User: What is the target, and where does the binder sit?

Model: It is an NlpC/P60 domain-containing protein from Curtobacterium, possibly just one domain of it. The site consists mainly of loops and strand, with arginines beside hydrophobic side chains.

User: The binder is a nanobody, and both chains are numbered sequentially.

Target: MAPAPSSPSKAAGAISYARGQLGEAYVLGGAGPTTWDCSGLVMMAYSSQGIATGGHNVVWQYNYFKSIGRLVPLSQRQPGDILFYSSNGTASGAYHDSIVTSYGTMVEAARPGVGVVERAIWLPNQLMPYVARPSGSL

Starting nanobody: EVQLVESGGGLVQPGGSLRLSCAASGYTVSNLEHGWYRQAPGKGREFVAAILYGGGTAYADSVKGRFTISRDNSKNTVYLQMNSLRAEDTAVYYCAAYRGPGGSADYWGQGTQVTVSS

This is the structural model for those sequences.
Amino acid sequence: MAPAPSSPSKAAGAISYARGQLGEAYVLGGAGPTTWDCSGLVMMAYSSQGIATGGHNVVWQYNYFKSIGRLVPLSQRQPGDILFYSSNGTASGAYHDSIVTSYGTMVEAARPGVGVVERAIWLPNQLMPYVARPSGSL
Amino acid sequence: EVQLVESGGGLVQPGGSLRLSCAASGYTVSNLEHGWYRQAPGKGREFVAAILYGGGTAYADSVKGRFTISRDNSKNTVYLQMNSLRAEDTAVYYCAAYRGPGGSADYWGQGTQVTVSS
């Protein structure tokens, strides 16, 4: 059974929200309106679309979407999906996330000084083998 | 063993230019992201510039238009070209490297002093 399809309008809305924050500062614990960390940006981008993400924590976000059956193989990622980076390939090692904007690009709150950017996806060896597709519960 | 070695610092007059180098060993610079930070006496370390995976760059507002980060993959080296230097640019400049997105740098160089004074 294929995963539930994304909602293109809600995925686009979340991307649009995240792109609205380009250039804003990274601050650990940030969830807007003008400062962000990685999971805070993800949470608020989808909150703007009325979609829960499991909270303001990367591990919580991964586990939430796993628990509701919305993980999709990384190779099948689409705009709006959430990418996860892990130090050990498991949810407990997850330390960073972002929103896919194309097969090869993402928008993220990257790190202090850099802030919110849209950029090439990197370090495929640290990506978890699944993305989350938050809008699949239309 | 990963090492980052900065060079190119020195004393320069206001309005002058310097080019800092960060020679990397133990890894290929195109595989990681890099940044330059600086620390003036009595202040915290502050972000100056970053070069991202895929070639994008980011700059602190205080240096935009005057500083340029770049890399030369054939020399395994990251650069910071500093133009139109001002007294407030005086600091120890550090090269940093990141193995993944987010968070703190995984590797730091020892720093190189830049002093802008007449």
């Amino acid at each position: 059974m294929a995963p539930a399809p994304s909602s293109p309008s809600k995925a686009a809305g979340a991307i649009s929200y995240a792109r609205g924050q380009l250039g804003e500062a990274y601050v650990l614990g940030g969830a807007g309106p003008t400062t962000w960390d990685c999971s805070g940006l993800v949470m608020m981008a989808y909150s703007s679309q009325g979609i829960a993400t499991g909270g303001h924590n990367v591990v919580w976000q991964y586990n939430y979407f796993k628990s509701i059956g919305r993980l999709v193989p990384l190779s099948q990622r689409q705009p709006g999906d959430i990418l996860f980076y892990s130090s050990n390939g498991t949810a407990s090692g997850a330390y960073h996330d972002s929103i896919v904007t194309s097969y090869g690009t993402m928008v993220e709150a990257a790190r202090p000084g850099v802030g919110v950017v849209e950029r090439a996806i990197w370090l495929p060896n640290q990506l978890m083998p699944y993305v989350a597709r938050p809008s699949g519960s239309l | 063993e990963v090492q980052l070695v900065e060079s190119g610092g020195g004393l320069v007059q206001p309005g002058g230019s310097l080019r800092l180098s960060c020679a990397a060993s133990g890894y290929t610079v195109s595989n990681l992201e890099h940044g330059w930070y600086r620390q003036a006496p009595g202040k915290g370390r502050e972000f100056v510039a970053a070069i991202l995976y895929g070639g994008g760059t980011a700059y602190a507002d205080s240096v935009k238009g005057r500083f340029t980060i770049s890399r030369d993959n054939s020399k395994n080296t990251v650069y910071l070209q500093m133009n139109s230097l001002r007294a407030e640019d005086t600091a120890v400049y550090y090269c940093a490297a990141y193995r993944g997105p987010g968070g703190s740098a995984d590797y730091w160089g020892q720093g190189t002093q830049v002093t802008v004074s007449s």

How should I read the results?

Model: All structures and outcomes here are computed, with no experiment behind them. Each candidate carries replacements in the nanobody and is compared with the baseline, the best design so far.

User: What does tyrosine 98 to threonine do?

Model: It is predicted to be harmful. In CDR3, Tyr98 lies against target Arg111, and with threonine no reliable pose emerges. A short side chain probably cannot replace the ring's broad contact with arginine.

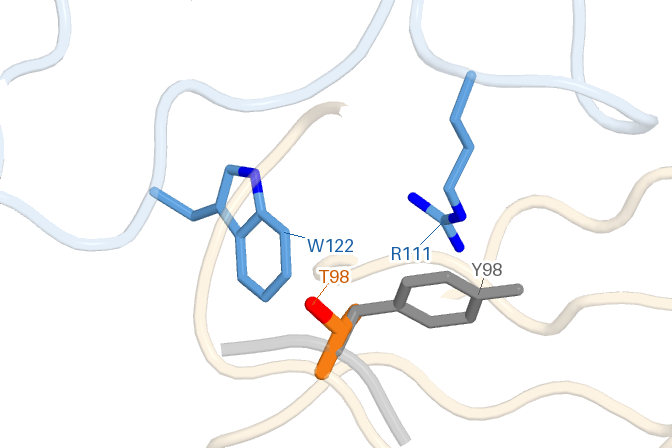
Tyrosine 98 to threonine near target Arg111 and Trp122, with the old side chain gray, the new orange and target residues blue. Each close-up shows one of several predicted models, with close polar atoms joined by dashes; only those that persist from model to model count as bonds in the text.

User: And alanine 58 to serine?

Model: Expect a weaker binder. Ala58 in CDR2 touches target Val114, while the serine version has no dependable pose. A hydroxyl may suit this nonpolar contact poorly.

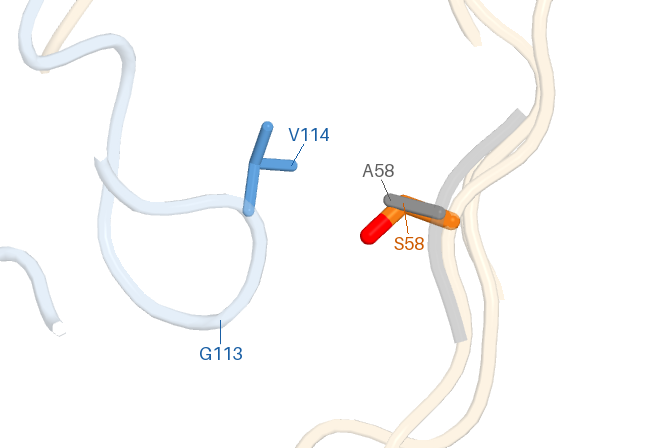
Alanine 58 to serine, with target Gly113 and Val114.

User: What about leucine 52 to glutamine, proline 101 to glutamine and glycine 103 to serine?

Model: Together they are predicted to destabilize the complex, leaving its arrangement uncertain. Leu52 had covered target Val114, Val117 and Arg119, and Pro101 met target Tyr85, His96 and Trp122; Gly103 made little contact. Losing nonpolar packing could explain it, but no replacement is isolated.

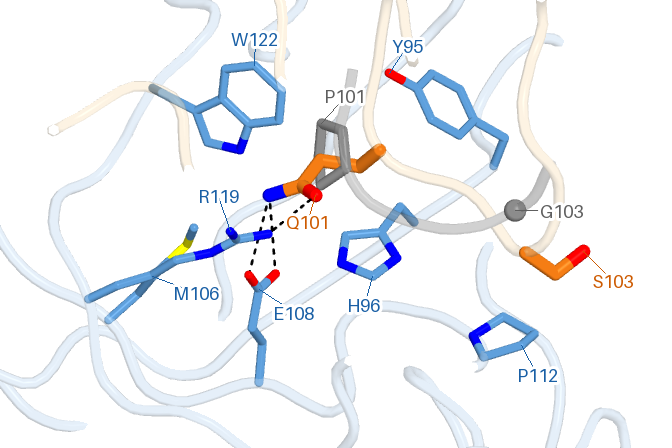
Proline 101 to glutamine and glycine 103 to serine, with target residues including His96, Pro112 and Trp122.

User: Leucine 52 to arginine, glycine 102 to leucine and glycine 103 to lysine?

Model: This candidate is inferior by the score and cannot be placed reliably. Gly102 had a backbone hydrogen bond with target Ala110. Crowding there, or added positive charge near the target's arginines, may be responsible.

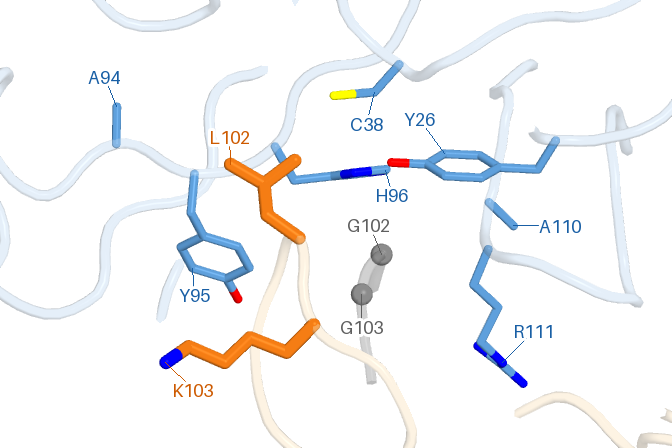
Glycine 102 to leucine and glycine 103 to lysine, overlaid on the earlier pose near target Ala110 and Arg111.

User: How does tyrosine 98 to aspartate fare?

Model: It is predicted to be damaging, with no clear pose. Aspartate could in principle pair with target Arg111, but charge apparently cannot substitute for the ring here.

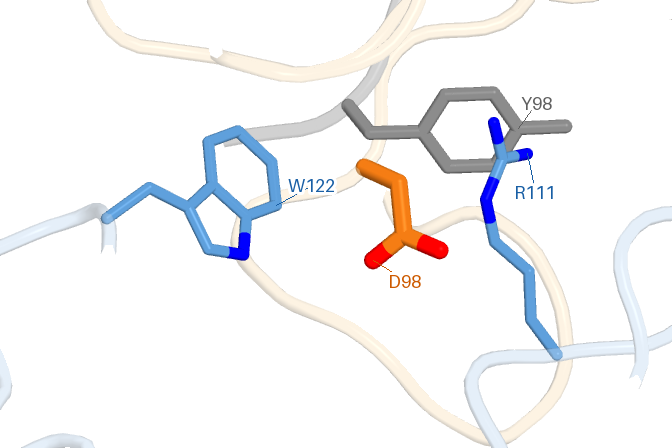
Tyrosine 98 to aspartate, with target Arg111 and Trp122.

User: Proline 101 to threonine?

Model: It is predicted to be tolerated, scoring about level. Threonine keeps target His96 and Trp122, trades Tyr85 for Leu123 and hydrogen-bonds to Tyr95, while binder Gly102 loses its bond to target Ala110. These changes may cancel, and proline stays.

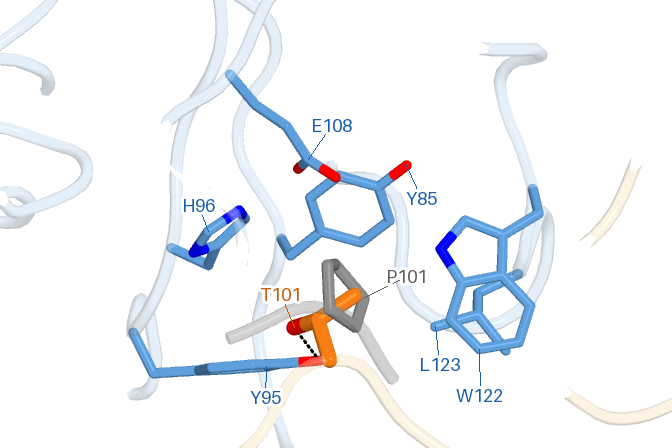
Proline 101 to threonine, with target residues including Tyr95, His96, Trp122 and Leu123.

User: Glycine 56 to isoleucine?

Model: This is predicted to stabilize the complex and becomes the baseline. Glycine had no lasting contact, whereas isoleucine reaches from CDR2 to target Arg119, whose long side chain offers packing surface. That seems to outweigh binder Phe47 losing target Val114.

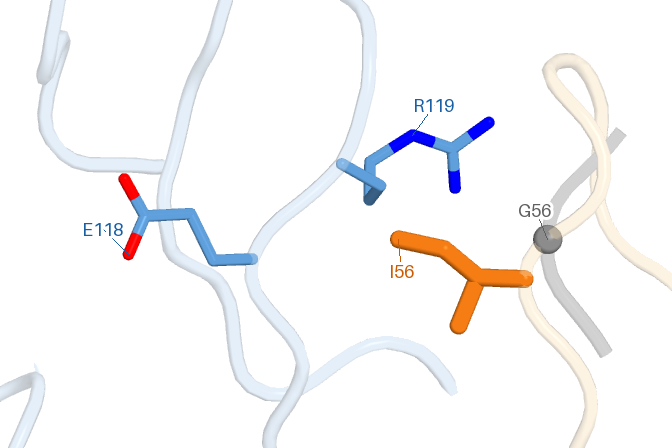
Glycine 56 to isoleucine, with target Glu118 and Arg119.

User: Leucine 52 to phenylalanine, tyrosine 53 to phenylalanine and tyrosine 98 to tryptophan?

Model: A much weaker binder is expected, and no pose is trustworthy. Tyr53 had touched target Trp122 and hydrogen-bonded to Arg119 through backbone. Extra bulk at binder positions 52 and 98 may not fit, though the effects cannot be separated.

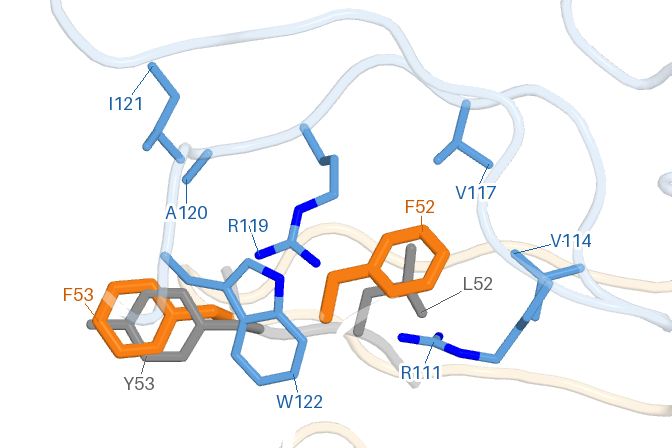
Leucine 52 and tyrosine 53 to phenylalanine, with target residues including Val114, Arg119 and Trp122.

User: Glutamate 33 to aspartate?

Model: It is predicted to be highly advantageous and is carried forward. Both acids, in CDR1, form salt bridges with target Arg111 and Arg119 and touch Trp122. With aspartate, binder Gly100 and Gly102 gain backbone hydrogen bonds to target Arg111, and binder Tyr53 exchanges its Arg119 bond for packing on Ala120. The shorter acid may let neighboring loops settle closer.

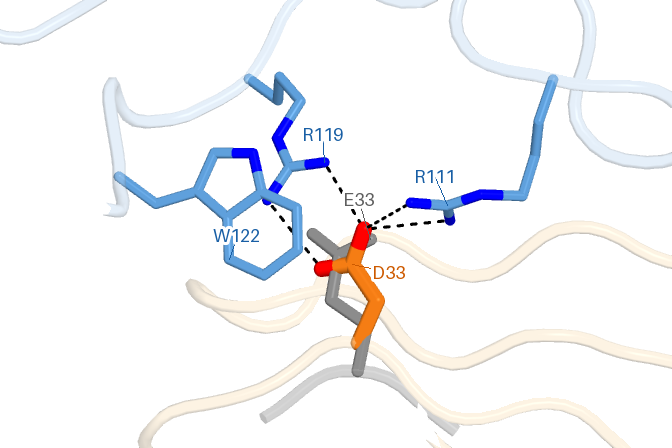
Glutamate 33 to aspartate, with target Arg111, Arg119 and Trp122.

User: Glycine 103 to serine, alone?

Model: It is predicted to be harmless, without a clear gain. Glycine grazes target Arg111 and Pro112; serine rests on Pro112, apparently adding little. The baseline keeps glycine.

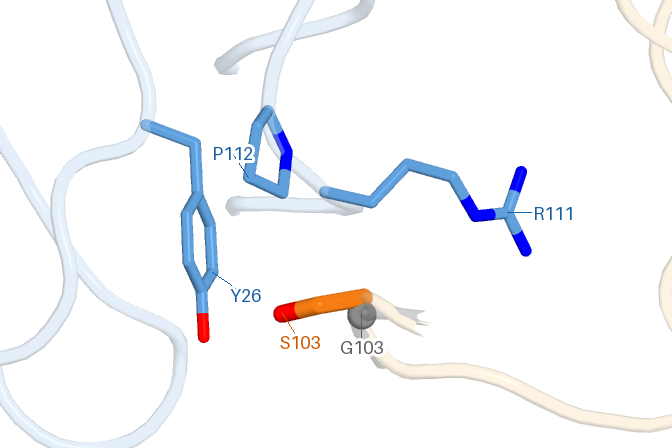
Glycine 103 to serine, with target Tyr26, Arg111 and Pro112.

User: Leucine 32 to tyrosine, isoleucine 56 to valine and arginine 99 to leucine?

Model: The combination is superior by the score, so all three enter the baseline. Tyr32 packs against target Trp122 and Leu123, which leucine only brushed. Val56 meets target Val117 as well as Arg119. Leu99 makes no lasting contact, and binder Gly102 now supplies the backbone bond to target Gln126 in place of Arg99.

Binder Tyr53 gains target Ile121 and binder Tyr98 gains Trp122, while binder Gly100 and Pro101 lose contacts. Broader hydrophobic coverage is a plausible cause, but the credit is shared.

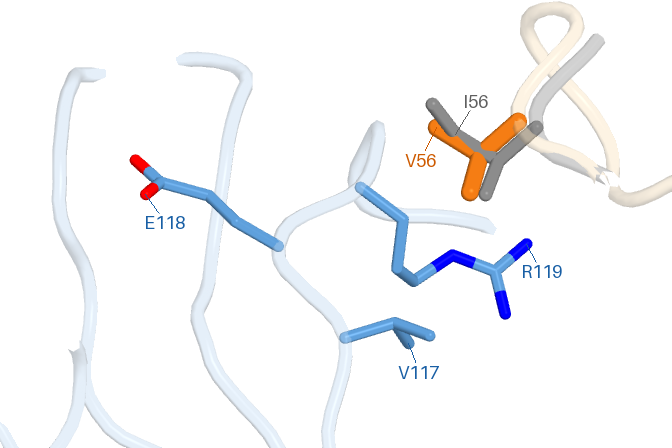
Isoleucine 56 to valine, with target Val117, Glu118 and Arg119.

User: Tyrosine 53 to leucine?

Model: It is predicted to be very harmful. Tyrosine spans target Ala120, Ile121 and Trp122, but leucine retains only Trp122. Binder Tyr98 also loses Trp122, and Gly102 its bond to target Gln126, suggesting that the ring supports the surrounding fit.

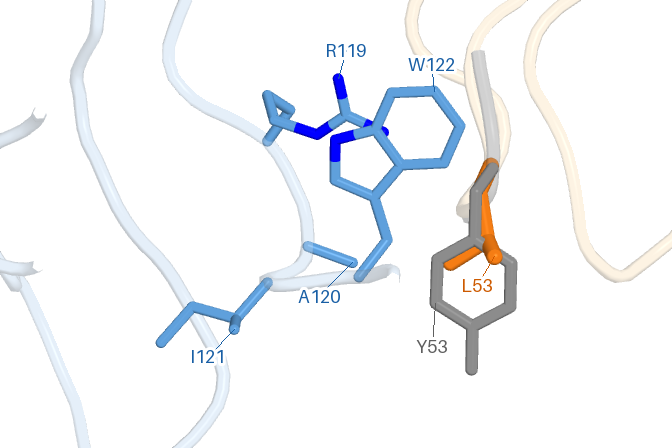
Tyrosine 53 to leucine, with target Arg119, Ala120, Ile121 and Trp122.

User: Alanine 58 to histidine?

Model: This is predicted to destabilize the complex greatly. Histidine adds target Val117 to alanine's Val114 contact, but the nanobody shifts: its Val56 leaves target Val117 and Arg119, and its Tyr53 leaves Ile121. The ring is probably too large, despite some new CDR3 contacts.

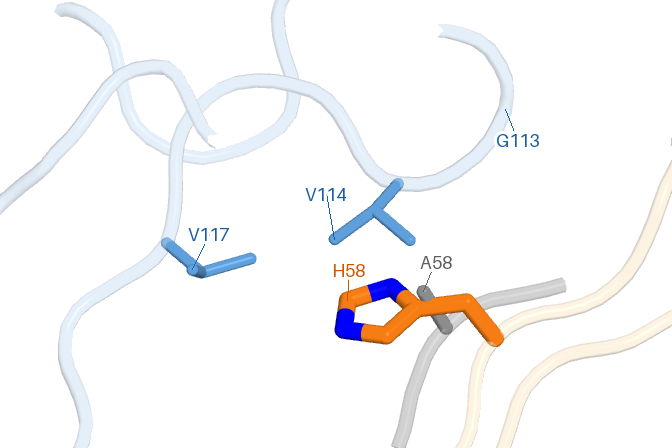
Alanine 58 to histidine, with target Gly113, Val114 and Val117.

User: Aspartate 33 to glycine?

Model: Expect a far weaker binder, with no convincing pose. Glycine cannot form salt bridges with target Arg111 and Arg119, which likely anchor the interface.

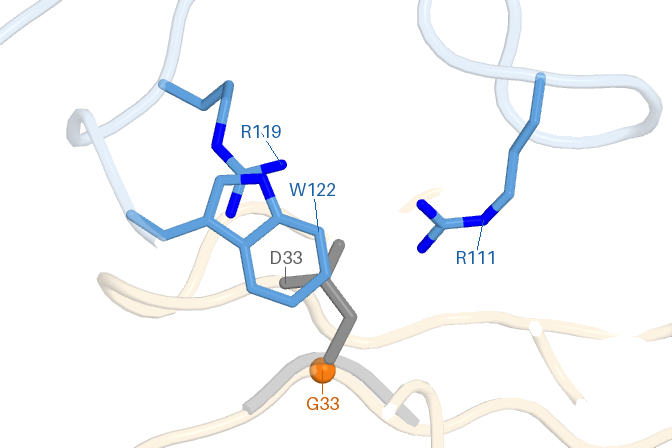
Aspartate 33 to glycine, overlaid on the earlier pose with target Arg111, Arg119 and Trp122.

User: Tyrosine 32 to serine, with tyrosine 53 to phenylalanine and tyrosine 98 to phenylalanine?

Model: The set is predicted to be damaging. Ser32 loses target Leu123 and scarcely reaches Trp122, Phe53 loses target Ile121, and Phe98 keeps target Arg111 but not Trp122. Thinner coverage around that tryptophan may explain it, without singling out one replacement.

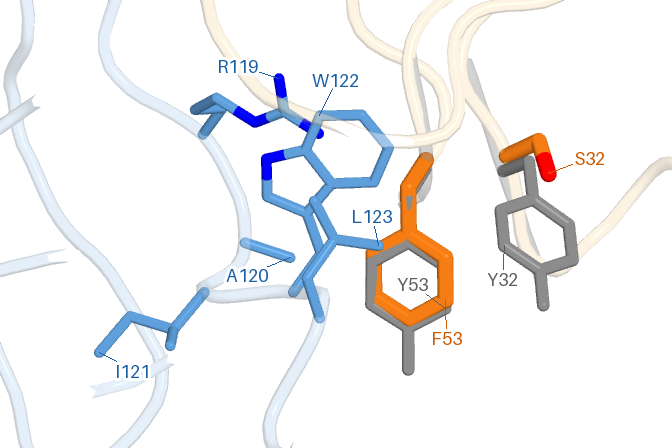
Tyrosine 53 to phenylalanine and tyrosine 32 to serine, with target residues including Ile121, Trp122 and Leu123.

User: Alanine 50 to threonine?

Model: By the score it is far inferior. Threonine in CDR2 presses on target Val114, which alanine hardly touched. However, binder Ala58 loses Val114, Val56 loses target Val117 and Tyr98 loses target Trp122. The added bulk seems to displace more useful contacts.

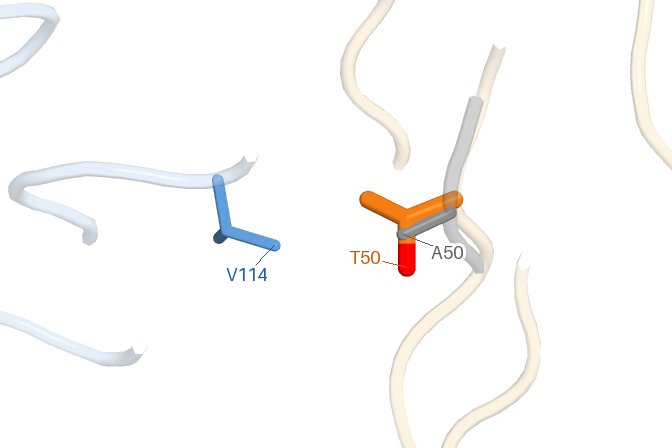
Alanine 50 to threonine, with target Val114.

User: Aspartate 33 to threonine, valine 56 to tryptophan and proline 101 to histidine?

Model: Together they are predicted to be severely damaging, and the pose is unresolved. Thr33 lacks the charge for the arginine salt bridges, and Trp56 may crowd target Val117 and Arg119. Pro101 had only skimmed target Gln126. Individual contributions are unknown.

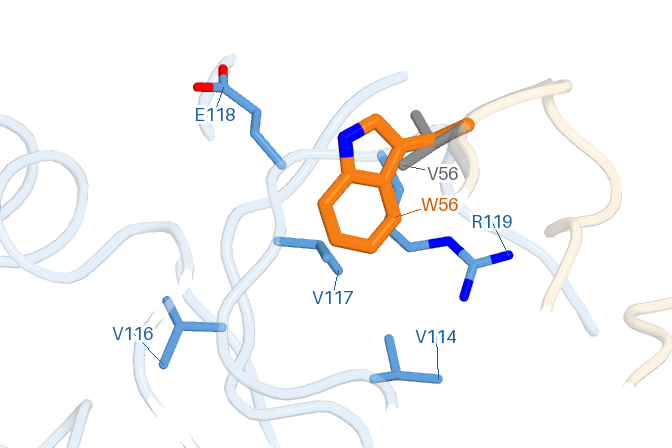
Valine 56 to tryptophan, overlaid on the earlier pose with target residues including Val117 and Arg119.

User: Which design comes out best?

Model: The baseline carrying Tyr32, Asp33, Val56 and Leu99. It is far superior to the start by the score, and its interface is predicted with confidence.

Final nanobody: EVQLVESGGGLVQPGGSLRLSCAASGYTVSNYDHGWYRQAPGKGREFVAAILYGGVTAYADSVKGRFTISRDNSKNTVYLQMNSLRAEDTAVYYCAAYLGPGGSADYWGQGTQVTVSS

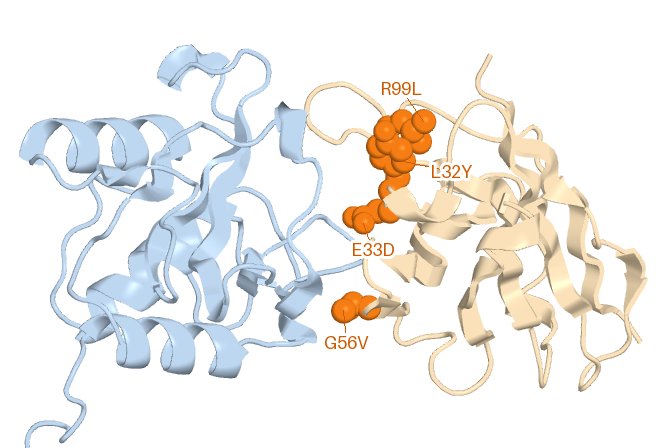
The final complex, with the target pale blue, the binder pale orange and side chains that differ from the start as orange spheres.

User: What does this target want from a binder?

Model: The predictions favor an acid at binder position 33, preferably aspartate, pairing with target Arg111 and Arg119. They favor tyrosines at binder positions 32, 53 and 98 around target Trp122, although Tyr32 is only assessed alongside other replacements.

Target Val114, Val117 and Arg119 suit moderate aliphatic side chains, such as binder Leu52 and Val56, with framework Phe47 covering target Gly113 and Val114. Binder Gly102 adds a backbone bond to target Gln126, while positions 101 and 103 allow threonine and serine in the backgrounds tried.

The predictions argue against removing the charge at binder position 33, giving up the rings at 53 or 98, or putting larger or more polar side chains in place of the alanines at 50 and 58.